# Fitting a minibinder to a helical surface on a Pseudomonas protein

The surface this binder covers is built from helices, with leucine, isoleucine and alanine side chains lying among charged and polar ones. It belongs to an antitoxin Xre/MbcA/ParS-like toxin-binding domain-containing protein from Pseudomonas, of which the sequence here may be one domain.

Target sequence: MEALFNASTSTLERRQRQQQPLSLVASERLDRIAMIASHALRVLETPERAGKWLITRNTALGGHTPLHLCDTAIGSAQVHQALEACVRT

Starting binder, 76 residues: MSDKELAERFLKAMELLQLNSGAFTKSDFAWIVDNFAYLYKRLRRIYKDPETSPELKKKIRKAKKIYEKFKEKAEQ

Predicted complex (target, then binder):
């Protein structure tokens, strides 16, 4: 009955006990990622283009992938700015 | 933030990521799963709460379906 991810289950239990403050951080990350995905879809017009852009290293973003930058507020702002630059061009 | 708002935002994020996921790699799905694991556990506890409305339980069920598909793709 145990999942193939026993180590993952144990990790989640520890995070729950210790992460009351982190629920706000996780909620903010959720919002950032949802907003970036929605923004990318609007700018790039198709899910395929948006998805590819989100996982492709971007020189305007210091060689990082846009999706992975969304774990911080600063990274997300840079991603929004990069998307807006696509519109102006 | 309310339980309803949390579930709605979680479901929206899952739907948008799924829609955009055609080119995602296994490691991208793993990144997503790890980053949302805490909130997913919270939503499952909300699902078990007897005061949770049927409408909210339905949203949580939809979000679970997508999240579990991401977990499967993270594993291959």

The binder meets this surface with its first two helices and the loop between them. Each round makes one substitution in the best design so far and is judged against that design. All structures and effects come from comparing computed models, and none is measured.

## Round 1: Position 9

Should R to K at position 9 go into the design?

Result: Yes; it is predicted to boost binding, and it is carried forward.

On the binder's first helix, arginine packs against target D31 and forms a salt bridge with it. Lysine preserves both interactions, adds a hydrogen bond to target S27 and rests against target L30. Its slimmer tip probably fits this spot better while supplying the same positive charge.

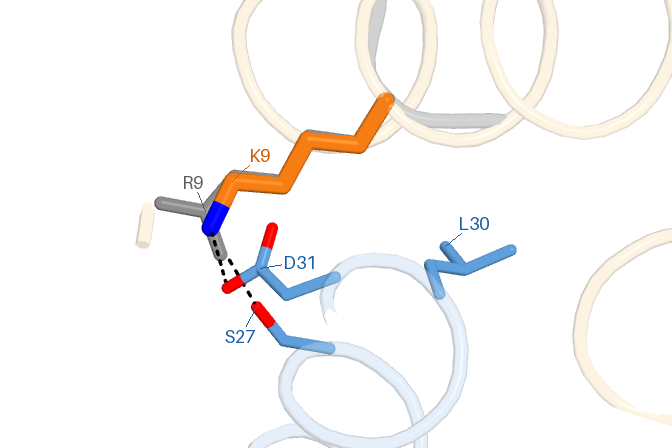
R to K at position 9, with the old binder laid onto the new pose, shows the old side chain in gray, the new one in orange and target S27, L30 and D31 in blue. These views use one predicted model apiece and draw its polar contacts as dashes; the text counts only contacts that most of the models share.

## Round 2: Position 13

What impact does A to Y at position 13 have on binding strength?

Result: Predicted binding strength falls sharply, so alanine stays.

Binder A13, on the first helix, just brushes target L30 and I33. With tyrosine, the binder cannot be placed reliably. Light contact need not mean spare room: the helix may lie too close to the target to admit a ring.

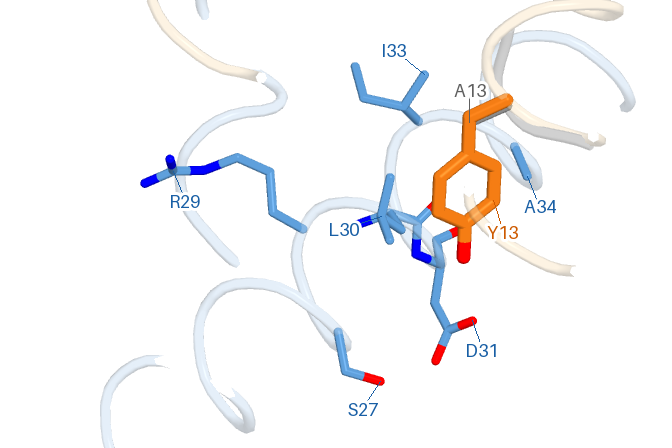
A to Y at position 13 is overlaid on the earlier pose, near target L30, I33 and A34.

## Round 3: Position 12

How would K to I at position 12 change the binder's engagement with the target?

Result: It greatly weakens modelled engagement and is dropped.

This first-helix lysine has no consistent target contact, yet the isoleucine variant has no dependable pose. The contacts do not explain why. One possibility is that a branched, greasy side chain suits this part of the helix less well.

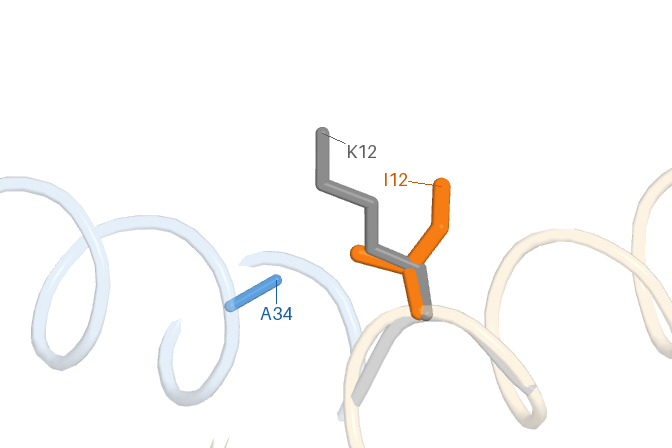
K to I at position 12 is overlaid on the earlier pose, with target A34.

## Round 4: Position 19

Would the binder bind better or worse after L to A at position 19?

Result: Much worse, according to the prediction. Leucine stays.

Late in the first helix, binder L19 lies against target P47. Alanine only grazes that proline, and a hydrogen bond from binder R42 to target S23 also disappears. Leucine's length seems necessary to cover the nonpolar proline ring.

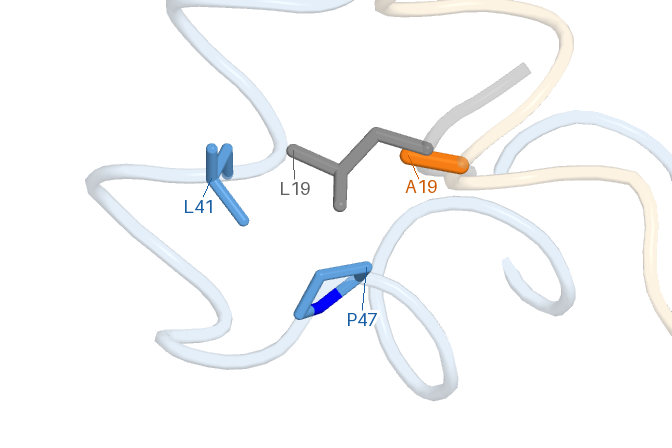
L to A at position 19 appears with target L41 and P47.

## Round 5: Position 13

What's the binding verdict on A to L at position 13?

Result: Unfavorable: much weaker predicted binding, so alanine is retained.

In place of alanine's light touch on target L30 and I33, leucine yields no trustworthy pose. It matches those neighbors chemically but fares as tyrosine does, which points to size as the likely problem.

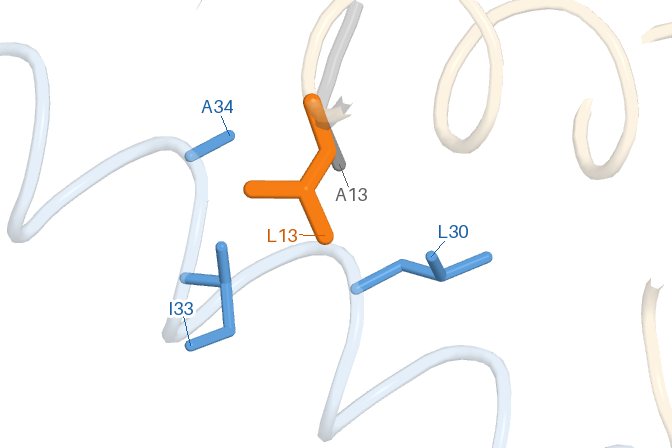
A to L at position 13 is overlaid on the earlier pose, beside target L30, I33 and A34.

## Round 6: Position 24

Should F to Y at position 24 be adopted?

Result: No; it is predicted to undermine binding severely.

Binder F24 reaches from the loop onto target G51 and I55. Glycine has no side chain, so a ring can lie close against it. Tyrosine adds only a hydroxyl, but leaves the binder's placement uncertain. That polar group may find neither room nor a hydrogen-bond partner.

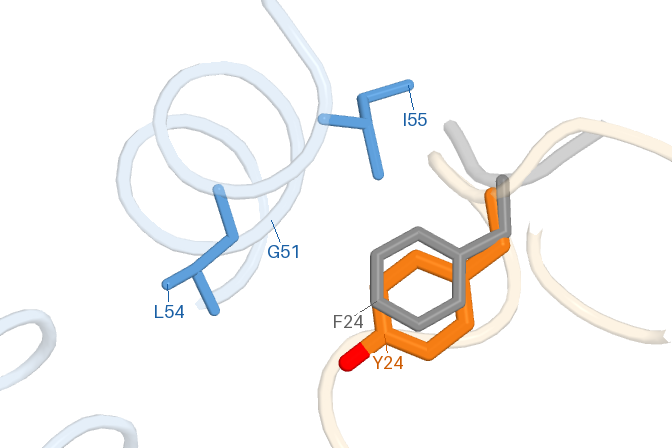
F to Y at position 24 is overlaid on the earlier pose, beside target G51, L54 and I55.

## Round 7: Position 49

What does D to S at position 49 do to binding strength?

Result: Computed binding strength decreases, and aspartate stays.

Neither side chain keeps contact with the target from this binder loop. Elsewhere, binder K9 loses its packing against target L30, and binder R42 its hydrogen bond to target S23. The effect appears indirect, with no clear cause at the substituted position.

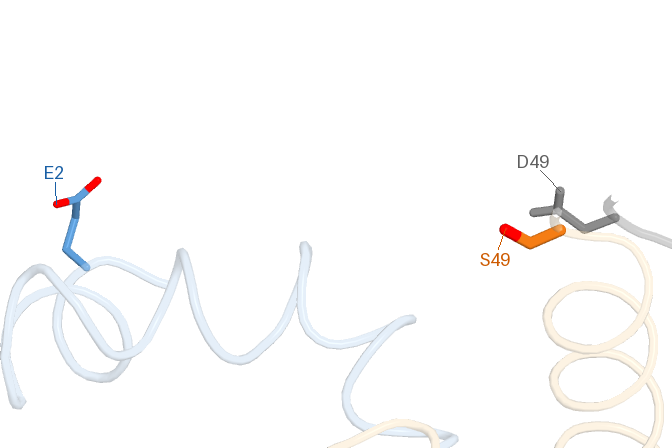
D to S at position 49 is drawn with target E2.

## Round 8: Position 20

How would N to W at position 20 alter engagement with the target?

Result: It weakens predicted engagement by a wide margin and is discarded.

Binder N20, on the first helix, sits loosely among target A37, L41, P47, A50, G51 and L54. Tryptophan gives no reliable arrangement of the complex. Although the surroundings are nonpolar, its rigid double ring is probably too large for them.

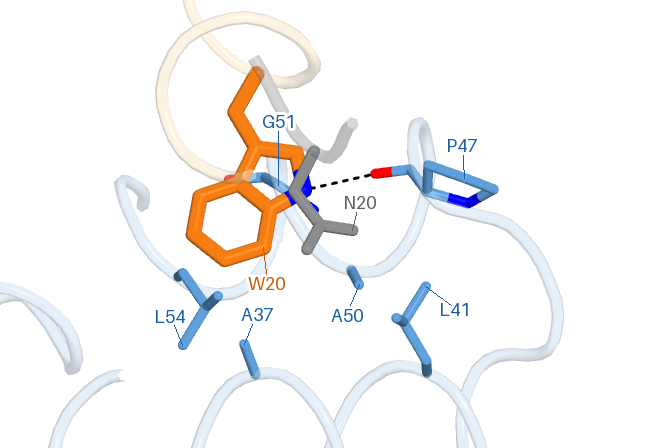
N to W at position 20 appears among target A37, L41, P47, A50, G51 and L54.

## Round 9: Position 6

Would binding be better or worse after L to A at position 6?

Result: Worse, in the model, so leucine remains.

Early in the first helix, binder L6 skims target L30. Alanine instead meets target L22, and binder R42 trades its hydrogen bond to target S23 for packing against that same leucine. The smaller side chain seems to permit a local rearrangement that does not repay what is lost.

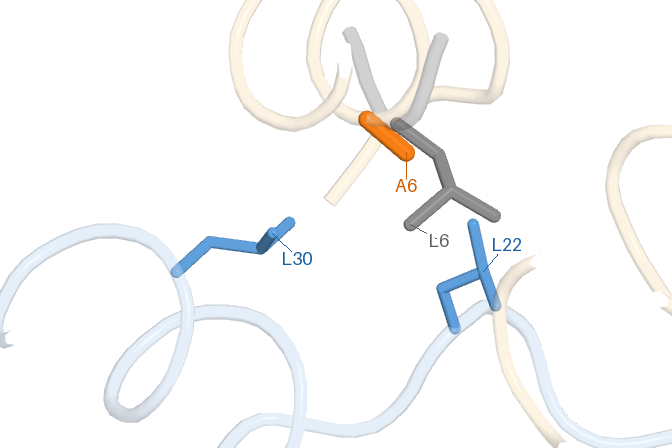
L to A at position 6 is shown with target L22 and L30.

## Round 10: Position 32

What's the verdict on I to V at position 32?

Result: Unfavorable: binding is expected to be far weaker. Isoleucine stays.

From the second helix, binder I32 only just reaches target L67. Valine, one carbon smaller, has no lasting target contact. So faint a contact hardly explains so large a drop; isoleucine may also brace neighboring binder side chains.

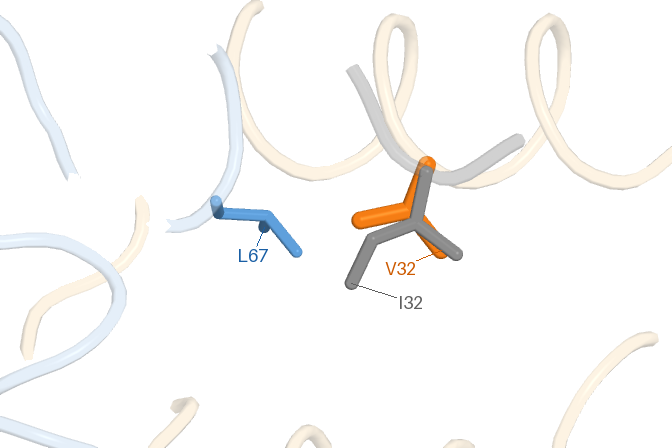
I to V at position 32 is drawn with target L67.

## Round 11: Position 20

Should N to Q at position 20 go into the design?

Result: Yes; it boosts predicted binding greatly and joins K9 in the best design so far.

Where asparagine only brushes its surroundings, glutamine packs against target A37, P47 and A50 and hydrogen-bonds to the backbone of A37. One more methylene apparently brings the amide within reach of a partner, without tryptophan's bulk. The bond from binder R42 to target S23 disappears here too, so losing it need not make a design worse.

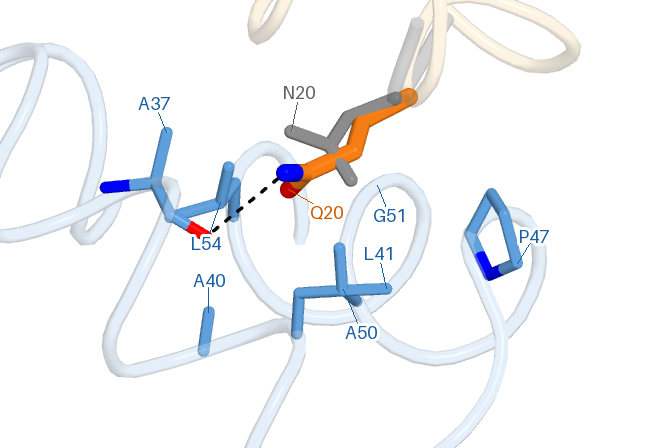
N to Q at position 20 appears among target residues including A37, P47 and A50.

## Round 12: Position 38

What impact does Y to H at position 38 have on binding strength?

Result: Predicted binding strength is about the same, and tyrosine is kept.

On the second helix, binder Y38 rests against target L22 and S23. Histidine holds on to L22 but gives up S23, suggesting that a smaller ring suffices as long as it reaches the leucine.

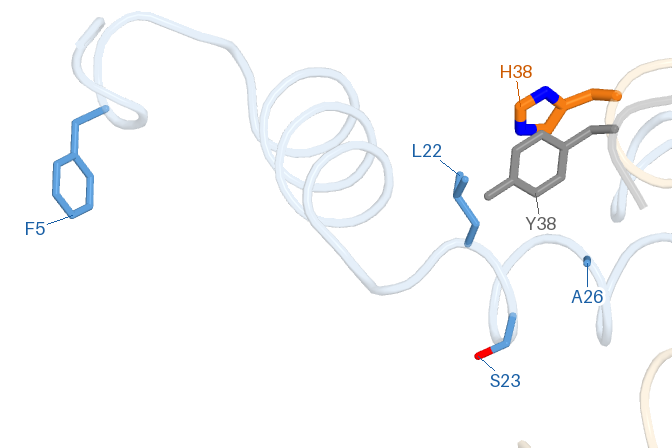
Y to H at position 38 is shown with target F5, L22, S23 and A26.

## Round 13: Position 17

How would L to F at position 17 change engagement?

Result: It weakens modelled engagement, so leucine stays.

Binder L17, on the first helix, presses against target I33. Phenylalanine also reaches target A37 and L67. Binder F24 and D28 gain packing against that L67, and D28 hydrogen-bonds to target H68, but binder L16 leaves target A34. Added contacts do not guarantee a better design: the ring may disturb how the helix sits.

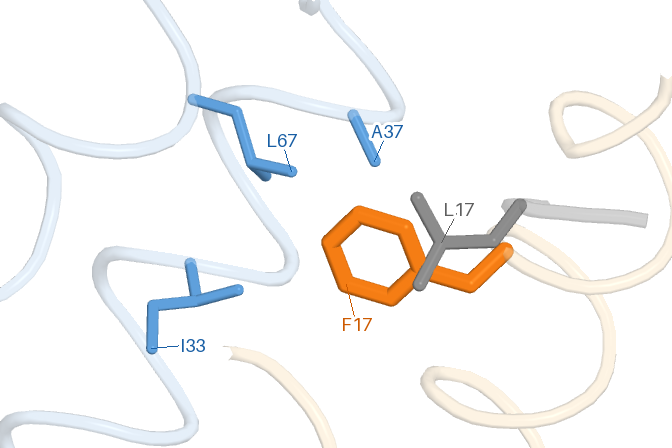
L to F at position 17 appears with target I33, A37 and L67.

## Round 14: Position 17

Would the binder bind better or worse after L to Y at position 17?

Result: Far worse, by the prediction, and the substitution is dropped.

Leucine's packing against target I33 gives way to an uncertain pose. Tyrosine plausibly combines phenylalanine's excess bulk with the cost of burying a hydroxyl among nonpolar side chains.

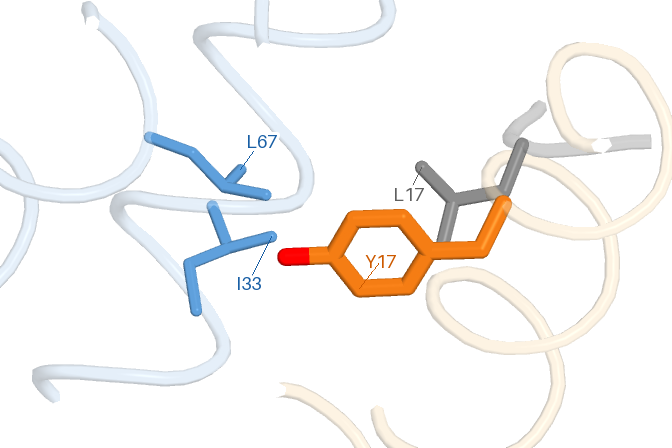
L to Y at position 17 is overlaid on the earlier pose, beside target I33 and L67.

## Round 15: Position 36

What's the binding verdict on F to K at position 36?

Result: Unfavorable: much weaker computed binding. Phenylalanine stays.

Binder F36 covers target L30 and I33 from the second helix. With lysine, that packing is replaced by a backbone hydrogen bond with target E28, and the binder moves, its A13 taking over target A34 from its L16. A charged side chain is probably poor cover for this hydrophobic patch.

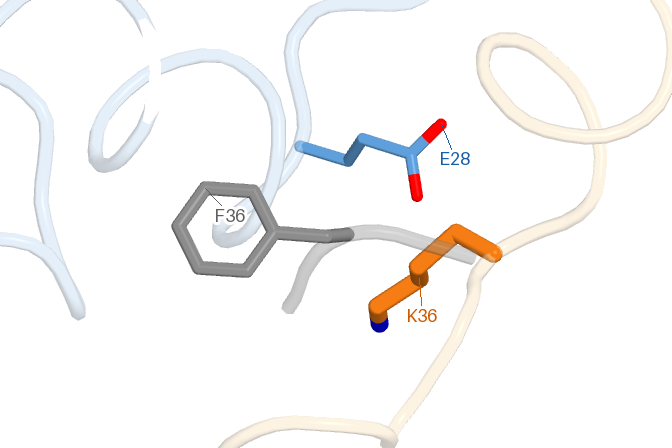
F to K at position 36 is shown with target E28, the old binder laid onto the new pose.

## Round 16: Position 35

Should N to R at position 35 be adopted?

Result: Yes; it is expected to improve binding and is carried forward with K9 and Q20.

On the second helix, binder N35 hydrogen-bonds to target R29. Arginine instead packs against R29 and forms a salt bridge with target D71, while binder A13 settles onto target L30. The arginines bring like charges close together, but the salt bridge and packing appear to outweigh the repulsion.

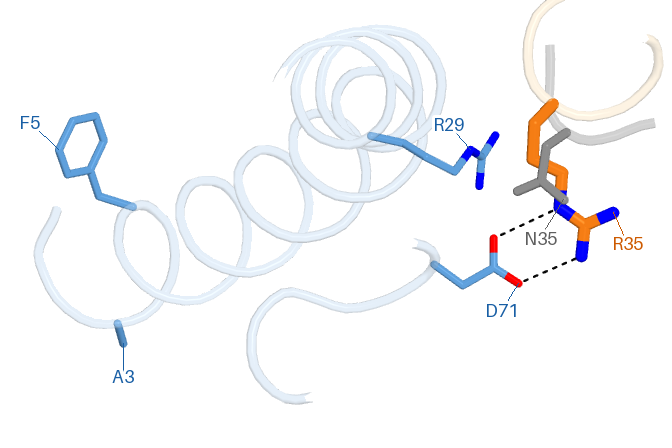
N to R at position 35 appears with target A3, F5, R29 and D71.

## Round 17: Position 10

What does F to L at position 10 do to binding strength?

Result: Predicted binding strength decreases, so phenylalanine remains.

Both side chains lie against target L30 from the first helix, so the contacts leave the difference unexplained. The broader ring may cover that leucine more fully.

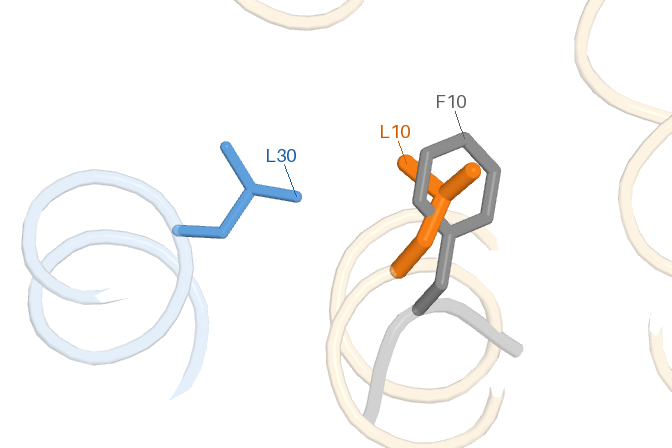
F to L at position 10 is drawn with target L30.

## Round 18: Position 38

How would Y to T at position 38 affect engagement?

Result: It weakens predicted engagement and is set aside.

Threonine loses tyrosine's hold on target L22 and S23. Binder R35 gains packing against target D71, while binder A13 loses its own against target L30. Since histidine keeps the L22 contact and is tolerated, threonine is probably too short.

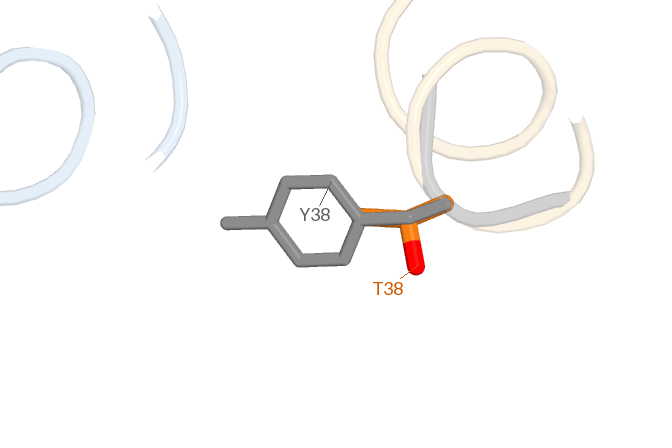
Y to T at position 38 is shown with the old binder laid onto the new pose and no target residue near enough to draw.

## Round 19: Position 24

Would binding be better or worse after F to L at position 24?

Result: Much worse, in the model. Phenylalanine is retained.

Leucine keeps target I55 but loses target G51, and the binder repositions. Binder K9 moves its packing from target D31 to L30 and A34, binder L16 meets target P47, and binder F10 and A13 come off target L30. Taken with the tyrosine result, this suggests the loop needs a flat, wholly nonpolar ring.

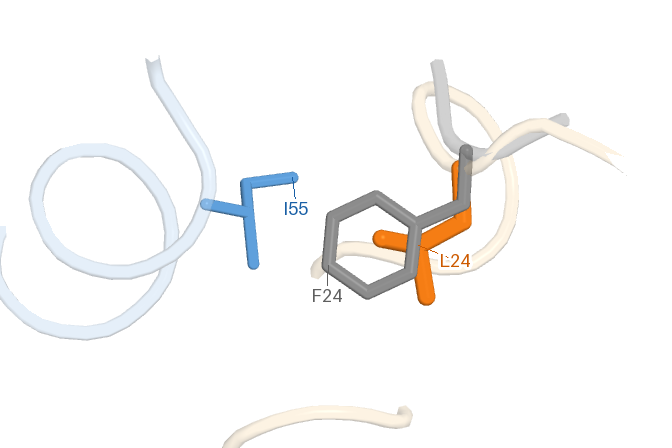
F to L at position 24 is shown with target I55, the old binder laid onto the new pose.

## The final design

The best design overall carries R to K at position 9, N to Q at position 20 and N to R at position 35. It is predicted to bind far better than the starting binder, and its interface is modelled with confidence.

Final sequence: MSDKELAEKFLKAMELLQLQSGAFTKSDFAWIVDRFAYLYKRLRRIYKDPETSPELKKKIRKAKKIYEKFKEKAEQ

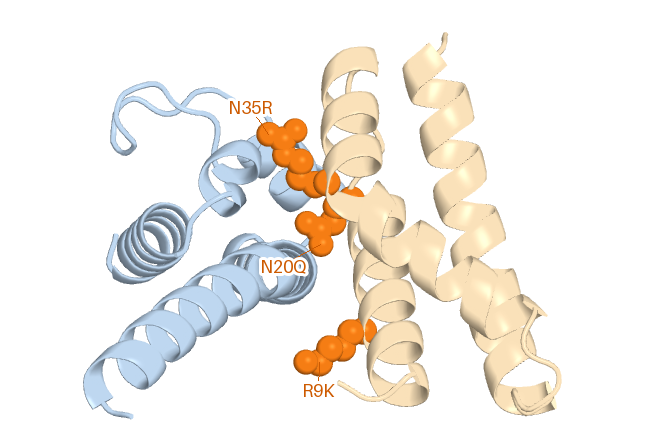
The whole final complex shows the target in pale blue and the binder in pale orange, with side chains that differ from the start as orange spheres.

## What this target wants from a binder

The predictions favor closely fitted hydrophobic cover. Binder F10, A13, L17, F36 and L39 cover the patch formed by target L30 and I33. Binder L19 lies on target P47, binder F24 on target G51 and I55, and binder I32 on target L67. Binder L16 and W31 extend this cover, though, like L39, they are untested. At binder position 38, either tyrosine or histidine reaches target L22.

Polar side chains are favored where they can reach a partner: lysine at binder position 9 for target D31, glutamine at 20 for the backbone of target A37, and arginine at 35 for target D71. The glutamine gives the largest predicted gain.

On the binder, the predictions advise against bulk at 13, aromatic rings at 17, tryptophan at 20, tyrosine or leucine at 24, and lysine at 36. They also disfavor trimming positions 6, 10, 19 and 32, or shortening 38 to threonine. Even binder K12 and D49, which make no consistent target contact, fare better in the models than the replacements tried.